A nanobody against a DUF4160 domain-containing protein from Bacteroidaceae

The nanobody covers a helical stretch of the DUF4160 protein and a neighbouring loop. The helix presents two lysines toward one end and several glutamates toward the other, with a leucine and a tyrosine between them, while the loop adds a phenylalanine. The structures and outcomes described here are computed predictions that no experiment has checked.

Target sequence: MPTVLDLFGLKFIIFTADRQPPHCHVKSSNGAAKFIIKDKVECVESTLKPKEQKLAEYVLEENLENIREAWKRIHGEF

Starting binder sequence: QVQLVETGGGLVQPGGSLRLSCTASGFTIENRIVTWYRQAPGKQRELVAVILDDSDYRNYTDSVRGRFTISRDNTKNMVYLQMNSLKPEDTAVYYCNVDKVESWGQGTQVTVSS

Predicted starting complex, target first:
Amino acid sequence: MPTVLDLFGLKFIIFTADRQPPHCHVKSSNGAAKFIIKDKVECVESTLKPKEQKLAEYVLEENLENIREAWKRIHGEF
Amino acid sequence: QVQLVETGGGLVQPGGSLRLSCTASGFTIENRIVTWYRQAPGKQRELVAVILDDSDYRNYTDSVRGRFTISRDNTKNMVYLQMNSLKPEDTAVYYCNVDKVESWGQGTQVTVSS
């Protein structure tokens, strides 16, 4: 179950094969990004357009509990 | 005092239109991300539309794309949601939210019923 959120033309994905630390992938028609999920989100790789990245960060911060719960559900621990 | 006030809701028939307004006081909305949310009875609050900190970038959930338009007027410190082609599933209380501002208004009820 890779997609955890699908909003605003962005797909938020946690892969079953992903490893620590907790992170979320974000894909659009223009690129992709990887965000580390801590107390806040930290972008570590991105080819998203600048406004897509800003929107992705905003959505991740607004849905942080849901993302953490999804990581725990998929991987067993946060 | 930081306050957000939503107005413009009402009862409309399917296919109708409403224009919601969000008035901010105690802070300015210029250079801020503004989002409209809605909450239907028995459901969690959901994102509907976003306008980024410049007024040119807007985005919507798929369920409202092509029917709703978010806009803002920084000189009036207001944000709007134009809702066209309304459907019963749009029935909800609508809220505006401003990034980094931890305040919510009471919302405005939109009811779409035949």
């Amino acid at each position: 179950m890779p997609t955890v959120l699908d909003l605003f033309g962005l797909k938020f994905i946690i892969f079953t094969a992903d490893r620590q630390p907790p992170h979320c992938h974000v894909k659009s028609s223009n690129g992709a990004a990887k965000f580390i999920i801590k107390d806040k989100v930290e972008c570590v790789e991105s080819t998203l357009k600048p406004k897509e990245q800003k929107l992705a960060e905003y959505v991740l911060e607004e849905n942080l509990e849901n993302i953490r719960e999804a990581w725990k559900r998929i991987h067993g621990e946060f | 005092q930081v306050q957000l006030v939503e107005t413009g809701g009402g009862l409309v028939q399917p296919g109708g239109s409403l224009r919601l307004s969000c008035t901010a006081s105690g802070f300015t909305i210029e250079n801020r991300i503004v989002t409209w949310y809605r909450q239907a009875p028995g459901k969690q609050r959901e994102l509907v539309a976003v306008i980024l900190d410049d007024s040119d970038y807007r985005n919507y959930t798929d369920s409202v794309r092509g029917r709703f338009t978010i806009s803002r007027d920084n000189t009036k410190n207001m944000v709007y949601l134009q809702m066209n082609s309304l459907k019963p599933e749009d029935t909800a209380v609508y809220y505006c939210n401003v990034d980094k501002v931890e305040s919510w208004g009471q919302g405005t009820q939109v009811t779409v019923s035949s």

Residues are numbered sequentially along each chain, not by an antibody scheme. Every replacement is in the binder, and the starting design is the initial running best.

The first trial, L52Y in CDR2, is classed by prediction as strongly affinity-reducing. The leucine rests against the target's K51, whereas the tyrosine variant has no reliable bound arrangement. The contacts therefore cannot explain the loss, and the starting design stands.

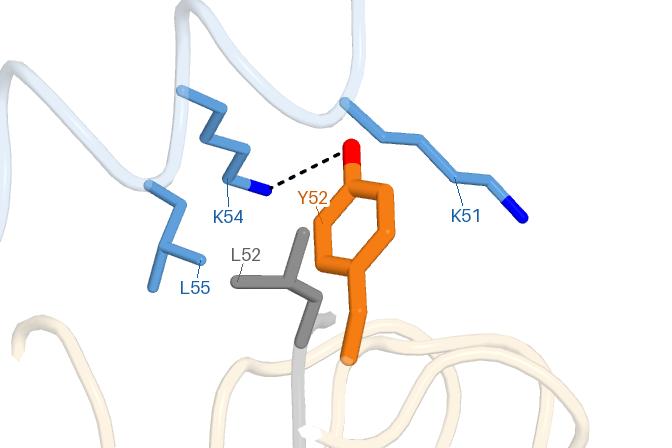
L52Y is shown near target K51, K54 and L55, with the old side chain gray, the new one orange and the target's residues blue. Dashes in these pictures mark polar contacts in a single prediction; the text counts only contacts that most of the models share.

The second trial combines I33L, L52Y and D99R, and predicted target engagement improves relative to the running best. In CDR1, L33 lies against the target's K54 and Y58, as the isoleucine did. Y52 now packs against target K51 and K54 and hydrogen-bonds to the K51 backbone. In CDR3, the aspartate sat near the like-charged target E62; R99 instead forms salt bridges with target E57 and E61 while keeping contact with Y58. Nearby, the binder's Y37 shifts its hydrogen bond from target E62 to Y58. Charge reversal beside an acidic patch is a plausible source of the gain, but this trial cannot apportion credit. All three replacements are carried forward.

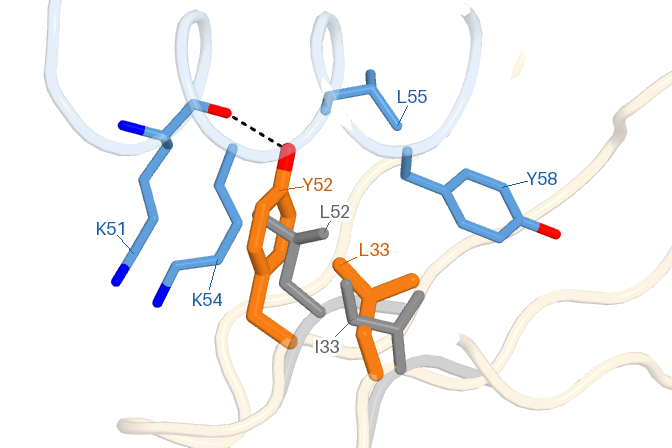
L52Y and I33L are shown with target K51, K54, L55 and Y58.

Were the binder to take on R58T in CDR2, the third trial, the expected result would be an improvement in binding. Neither side chain touches the target steadily, and the binder's S55 even loses a hydrogen bond to target K51, so the contacts do not account for the gain. T58 joins the running best.

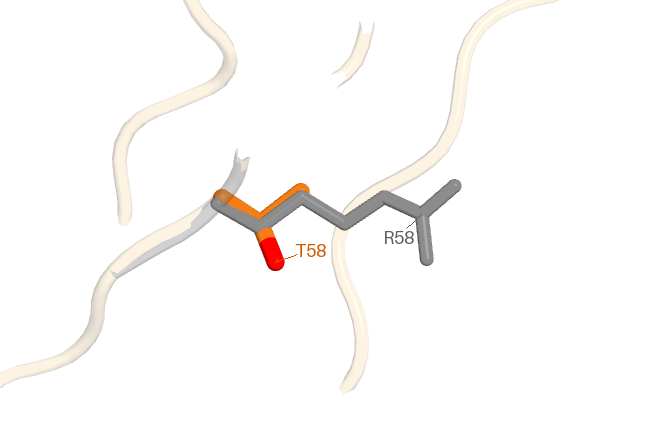
R58T is shown with no target residue close enough to be drawn.

In the fourth trial, T35I, V50W and S55K together are predicted to be strongly affinity-reducing. The binder's T35 in CDR1 hydrogen-bonds to target Y58, while in CDR2, V50 packs against target F8 and S55 only grazes target K51. The variant finds no dependable placement. Removing a hydroxyl, crowding F8 with tryptophan and adding a lysine beside a lysine could each do harm, and all three replacements are dropped.

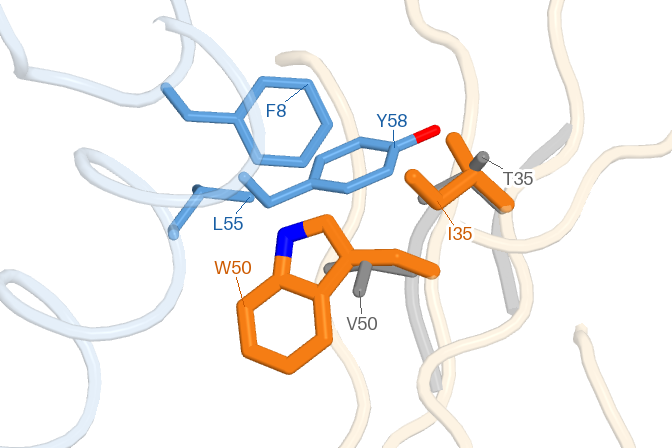
V50W and T35I, laid onto the earlier design's pose, are shown with target F8, L55 and Y58.

The fifth trial makes N59D in CDR2, and modelled engagement falls far below that of the running best. Both side chains lie against the target's F8. Elsewhere, the binder's Y52 gains contact with target L55, and its L33 loses target K54. Since aspartate and asparagine are nearly the same shape, the likely cost is a negative charge held against a nonpolar ring. N59 stays.

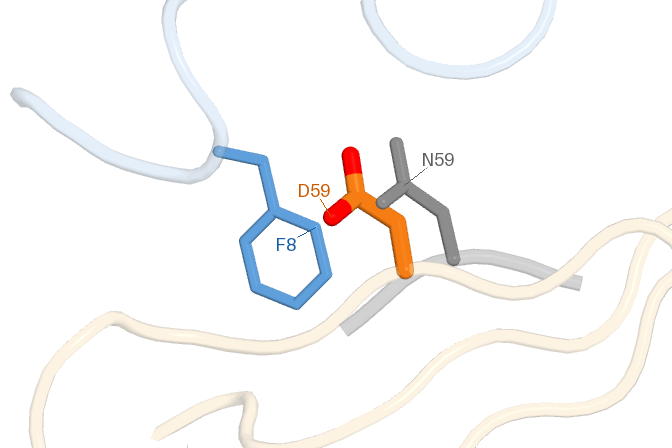
N59D is shown with target F8.

Were the binder to adopt D53H, D54T and S55A in CDR2, the sixth trial, a large loss of binding would be expected. The binder's D53 forms a salt bridge with target K54, its D54 pairs with both target K51 and K54, and its S55 contributes little contact. The variant has no convincing bound position, plausibly because both carboxylates facing the lysines are gone. It is set aside.

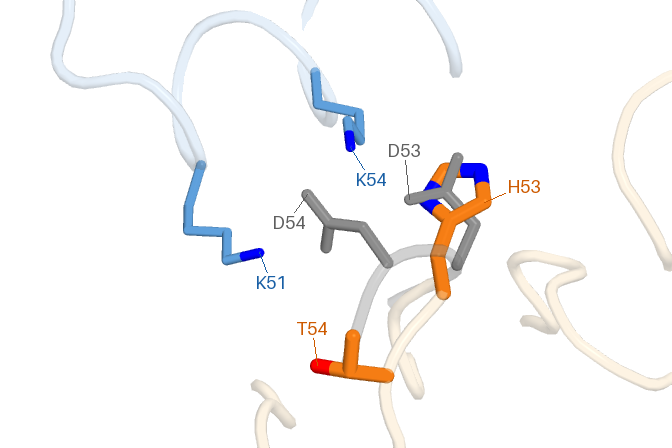
D53H and D54T, laid onto the earlier design's pose, are shown with target K51 and K54.

The seventh trial, with L33I, Y52L and R99K, is classed as strongly affinity-reducing in the model. I33 keeps target Y58 but loses K54, and L52 keeps target K54 but loses K51, including the backbone hydrogen bond. K99 pairs with target E61 but not E57, and the binder's T35 and Y37 also loosen their hold on target Y58. A positive charge at position 99 thus seems insufficient in this setting, though no single replacement can be blamed. The running best is unchanged.

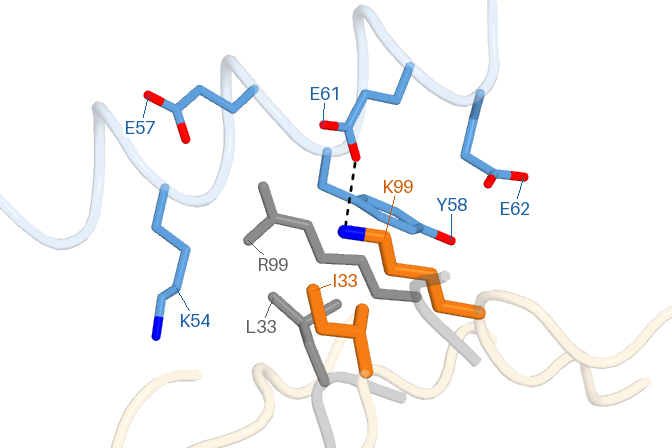
R99K and L33I are shown with target K54, E57, Y58, E61 and E62.

In the eighth trial, R99D alone sharply reduces predicted engagement. The arginine's salt bridges to target E57 and E61 are forfeited, and no reliable complex emerges. This isolates the value of R99, which is kept: an aspartate is probably repelled by the glutamates that arginine engages. It may also explain why Y52 fares poorly in the first trial, where D99 is still present.

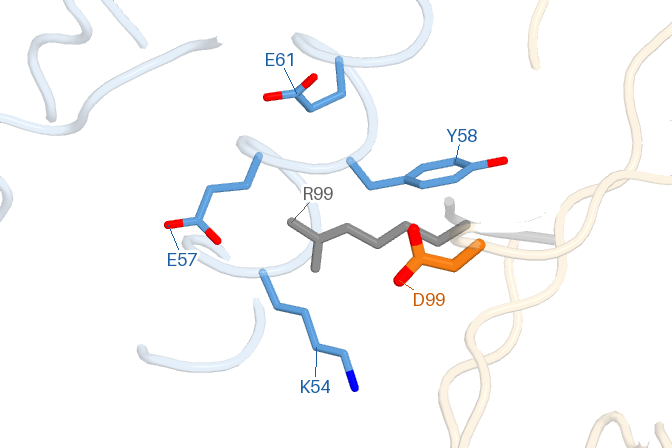
R99D is shown with target K54, E57, Y58 and E61.

With D53A in CDR2, the ninth trial, the binder would be expected to lose much of its binding. The aspartate both packs against and pairs with target K54, and the alanine variant settles into no dependable position. Either the charge or the side chain's reach could be what is missed. D53 remains.

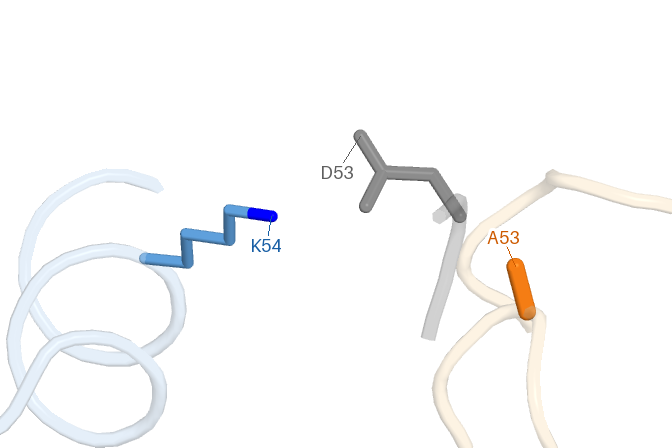
D53A is shown with target K54.

The tenth trial, N97H in CDR3, is predicted to be affinity-neutral. Histidine preserves the asparagine's hydrogen bond to target Y58 and adds packing against Y58 and E62. The extra contact brings no evident benefit, and N97 is retained.

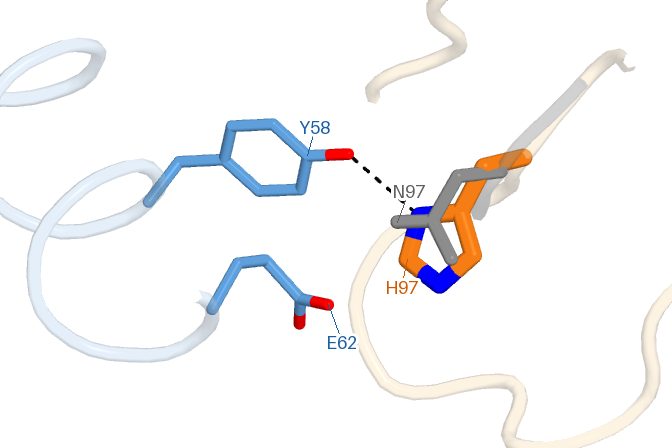
N97H is shown with target Y58 and E62.

In the eleventh trial, T28S in CDR1 leaves modelled engagement comparable to the running best. Neither residue makes lasting contact with the target, so the lost methyl group presumably matters little. T28 stays.

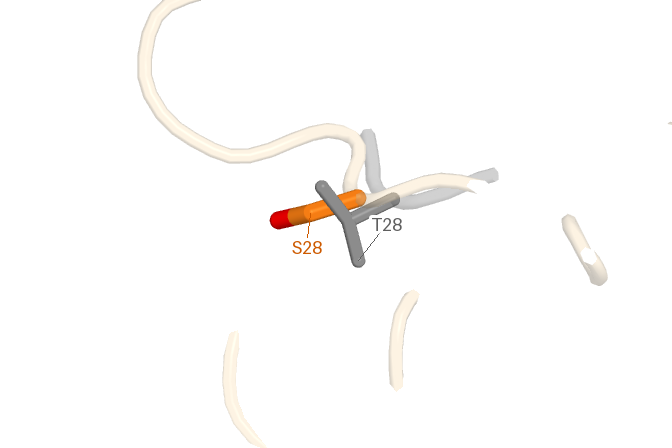
T28S is shown with no target residue near enough to be drawn.

Were the binder to carry N59L, the twelfth trial, essentially no change in binding would be expected. Leucine rests on target F8 as asparagine does, although the binder's D54 loses its salt bridge to target K51. Set beside N59D, this suggests that the position accepts polar or nonpolar side chains but tolerates negative charge poorly. The replacement is not adopted.

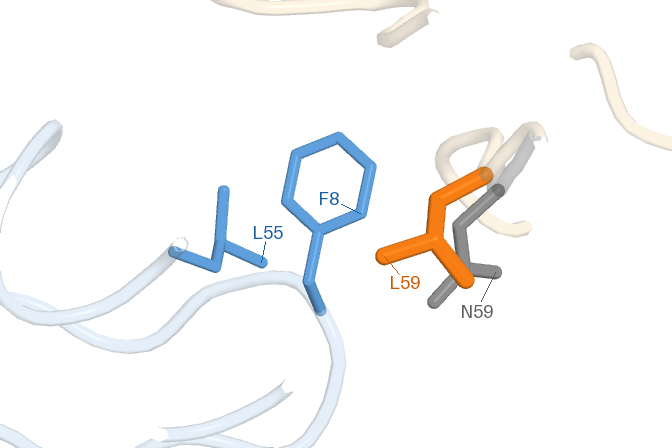
N59L is shown with target F8 and L55.

The thirteenth trial, D53N, is classed by prediction as strongly affinity-reducing. Asparagine keeps the aspartate's size but cannot form its salt bridge with target K54, and the variant lacks a credible placement. Taken with D53A, this points to the charge itself as the requirement, and D53 is kept.

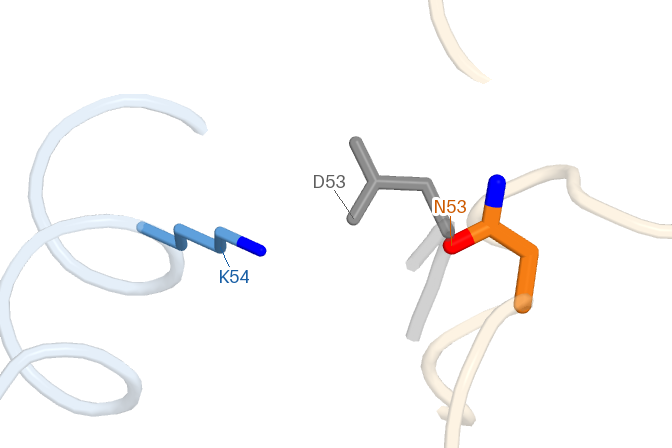
D53N is shown with target K54.

The fourteenth trial joins R32K, S55G and R99D, and computed engagement drops far below the running best. The binder's R32 in CDR1 has no steady target contact and its S55 only brushes target K51, but R99 bridges target E57 and E61. No reliable complex forms in the model. R99D does as much alone, so the other two replacements cannot be judged, and none is kept.

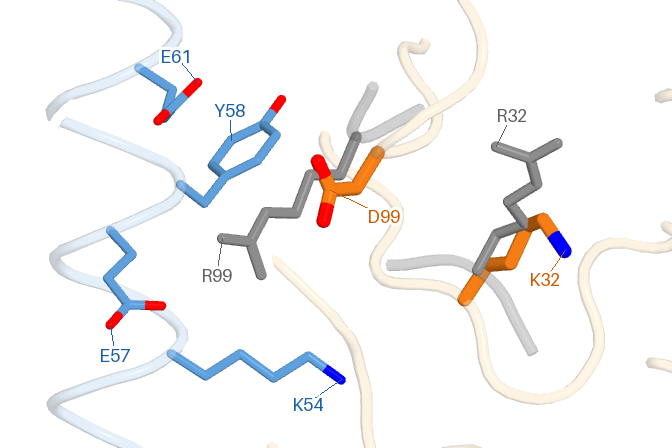
R99D and R32K are shown with target K54, E57, Y58 and E61.

Were the binder to take on Y52D, D53S and Y57F in CDR2, the fifteenth trial, a large loss of binding would be predicted. The binder's Y52 and Y57 both lie against target K51, and its D53 pairs with target K54. The variant finds no secure position and is discarded. Losing the charge at position 53 may be explanation enough, and the new aspartate next door apparently does not compensate.

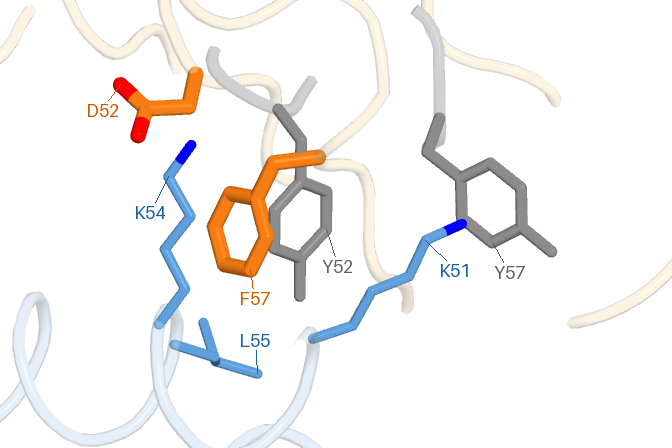
Y52D and Y57F are shown with target K51, K54 and L55.

The sixteenth trial, Y57D in CDR2, is predicted to be affinity-enhancing. The tyrosine only packs against target K51, whereas the aspartate keeps that contact and adds a salt bridge. The binder's Y52 loses its hydrogen bond to the K51 backbone, but the new charge pair appears to outweigh this. D57 is carried forward.

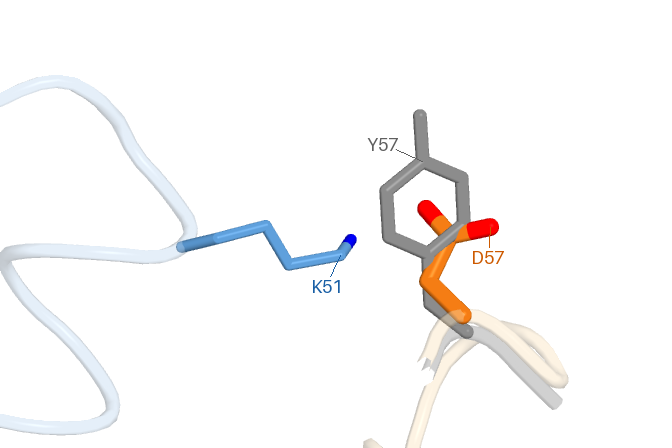
Y57D is shown with target K51.

The overall best design carries I33L, L52Y, Y57D, R58T and D99R. It is predicted to bind far better than the starting design, through a confidently modelled interface.

Final binder sequence: QVQLVETGGGLVQPGGSLRLSCTASGFTIENRLVTWYRQAPGKQRELVAVIYDDSDDTNYTDSVRGRFTISRDNTKNMVYLQMNSLKPEDTAVYYCNVRKVESWGQGTQVTVSS

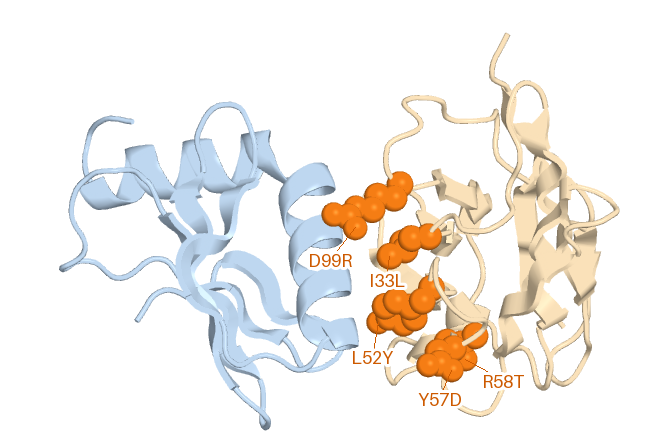
The whole final complex is shown with the target pale blue, the binder pale orange and the side chains that differ from the start as orange spheres.

The predictions favor a binder that matches opposite charges at the two ends of the target's helix. The target's K51 and K54 call for acidic partners at binder positions 53, 54 and 57, with the clearest evidence for D53, and Y52 packs alongside. The target's E57 and E61 call for a basic partner, supplied by R99 and joined at E61 by the binder's K100. Between these ends, target Y58 takes packing from L33 and hydrogen bonds from T35, Y37 and N97, while target F8 is covered by the uncharged L47, V50, N59 and T61. Threonine is preferred to arginine at binder position 58, for reasons the contacts leave open. The changes to avoid are removing the negative charge at binder position 53 and placing an aspartate at position 59 or 99.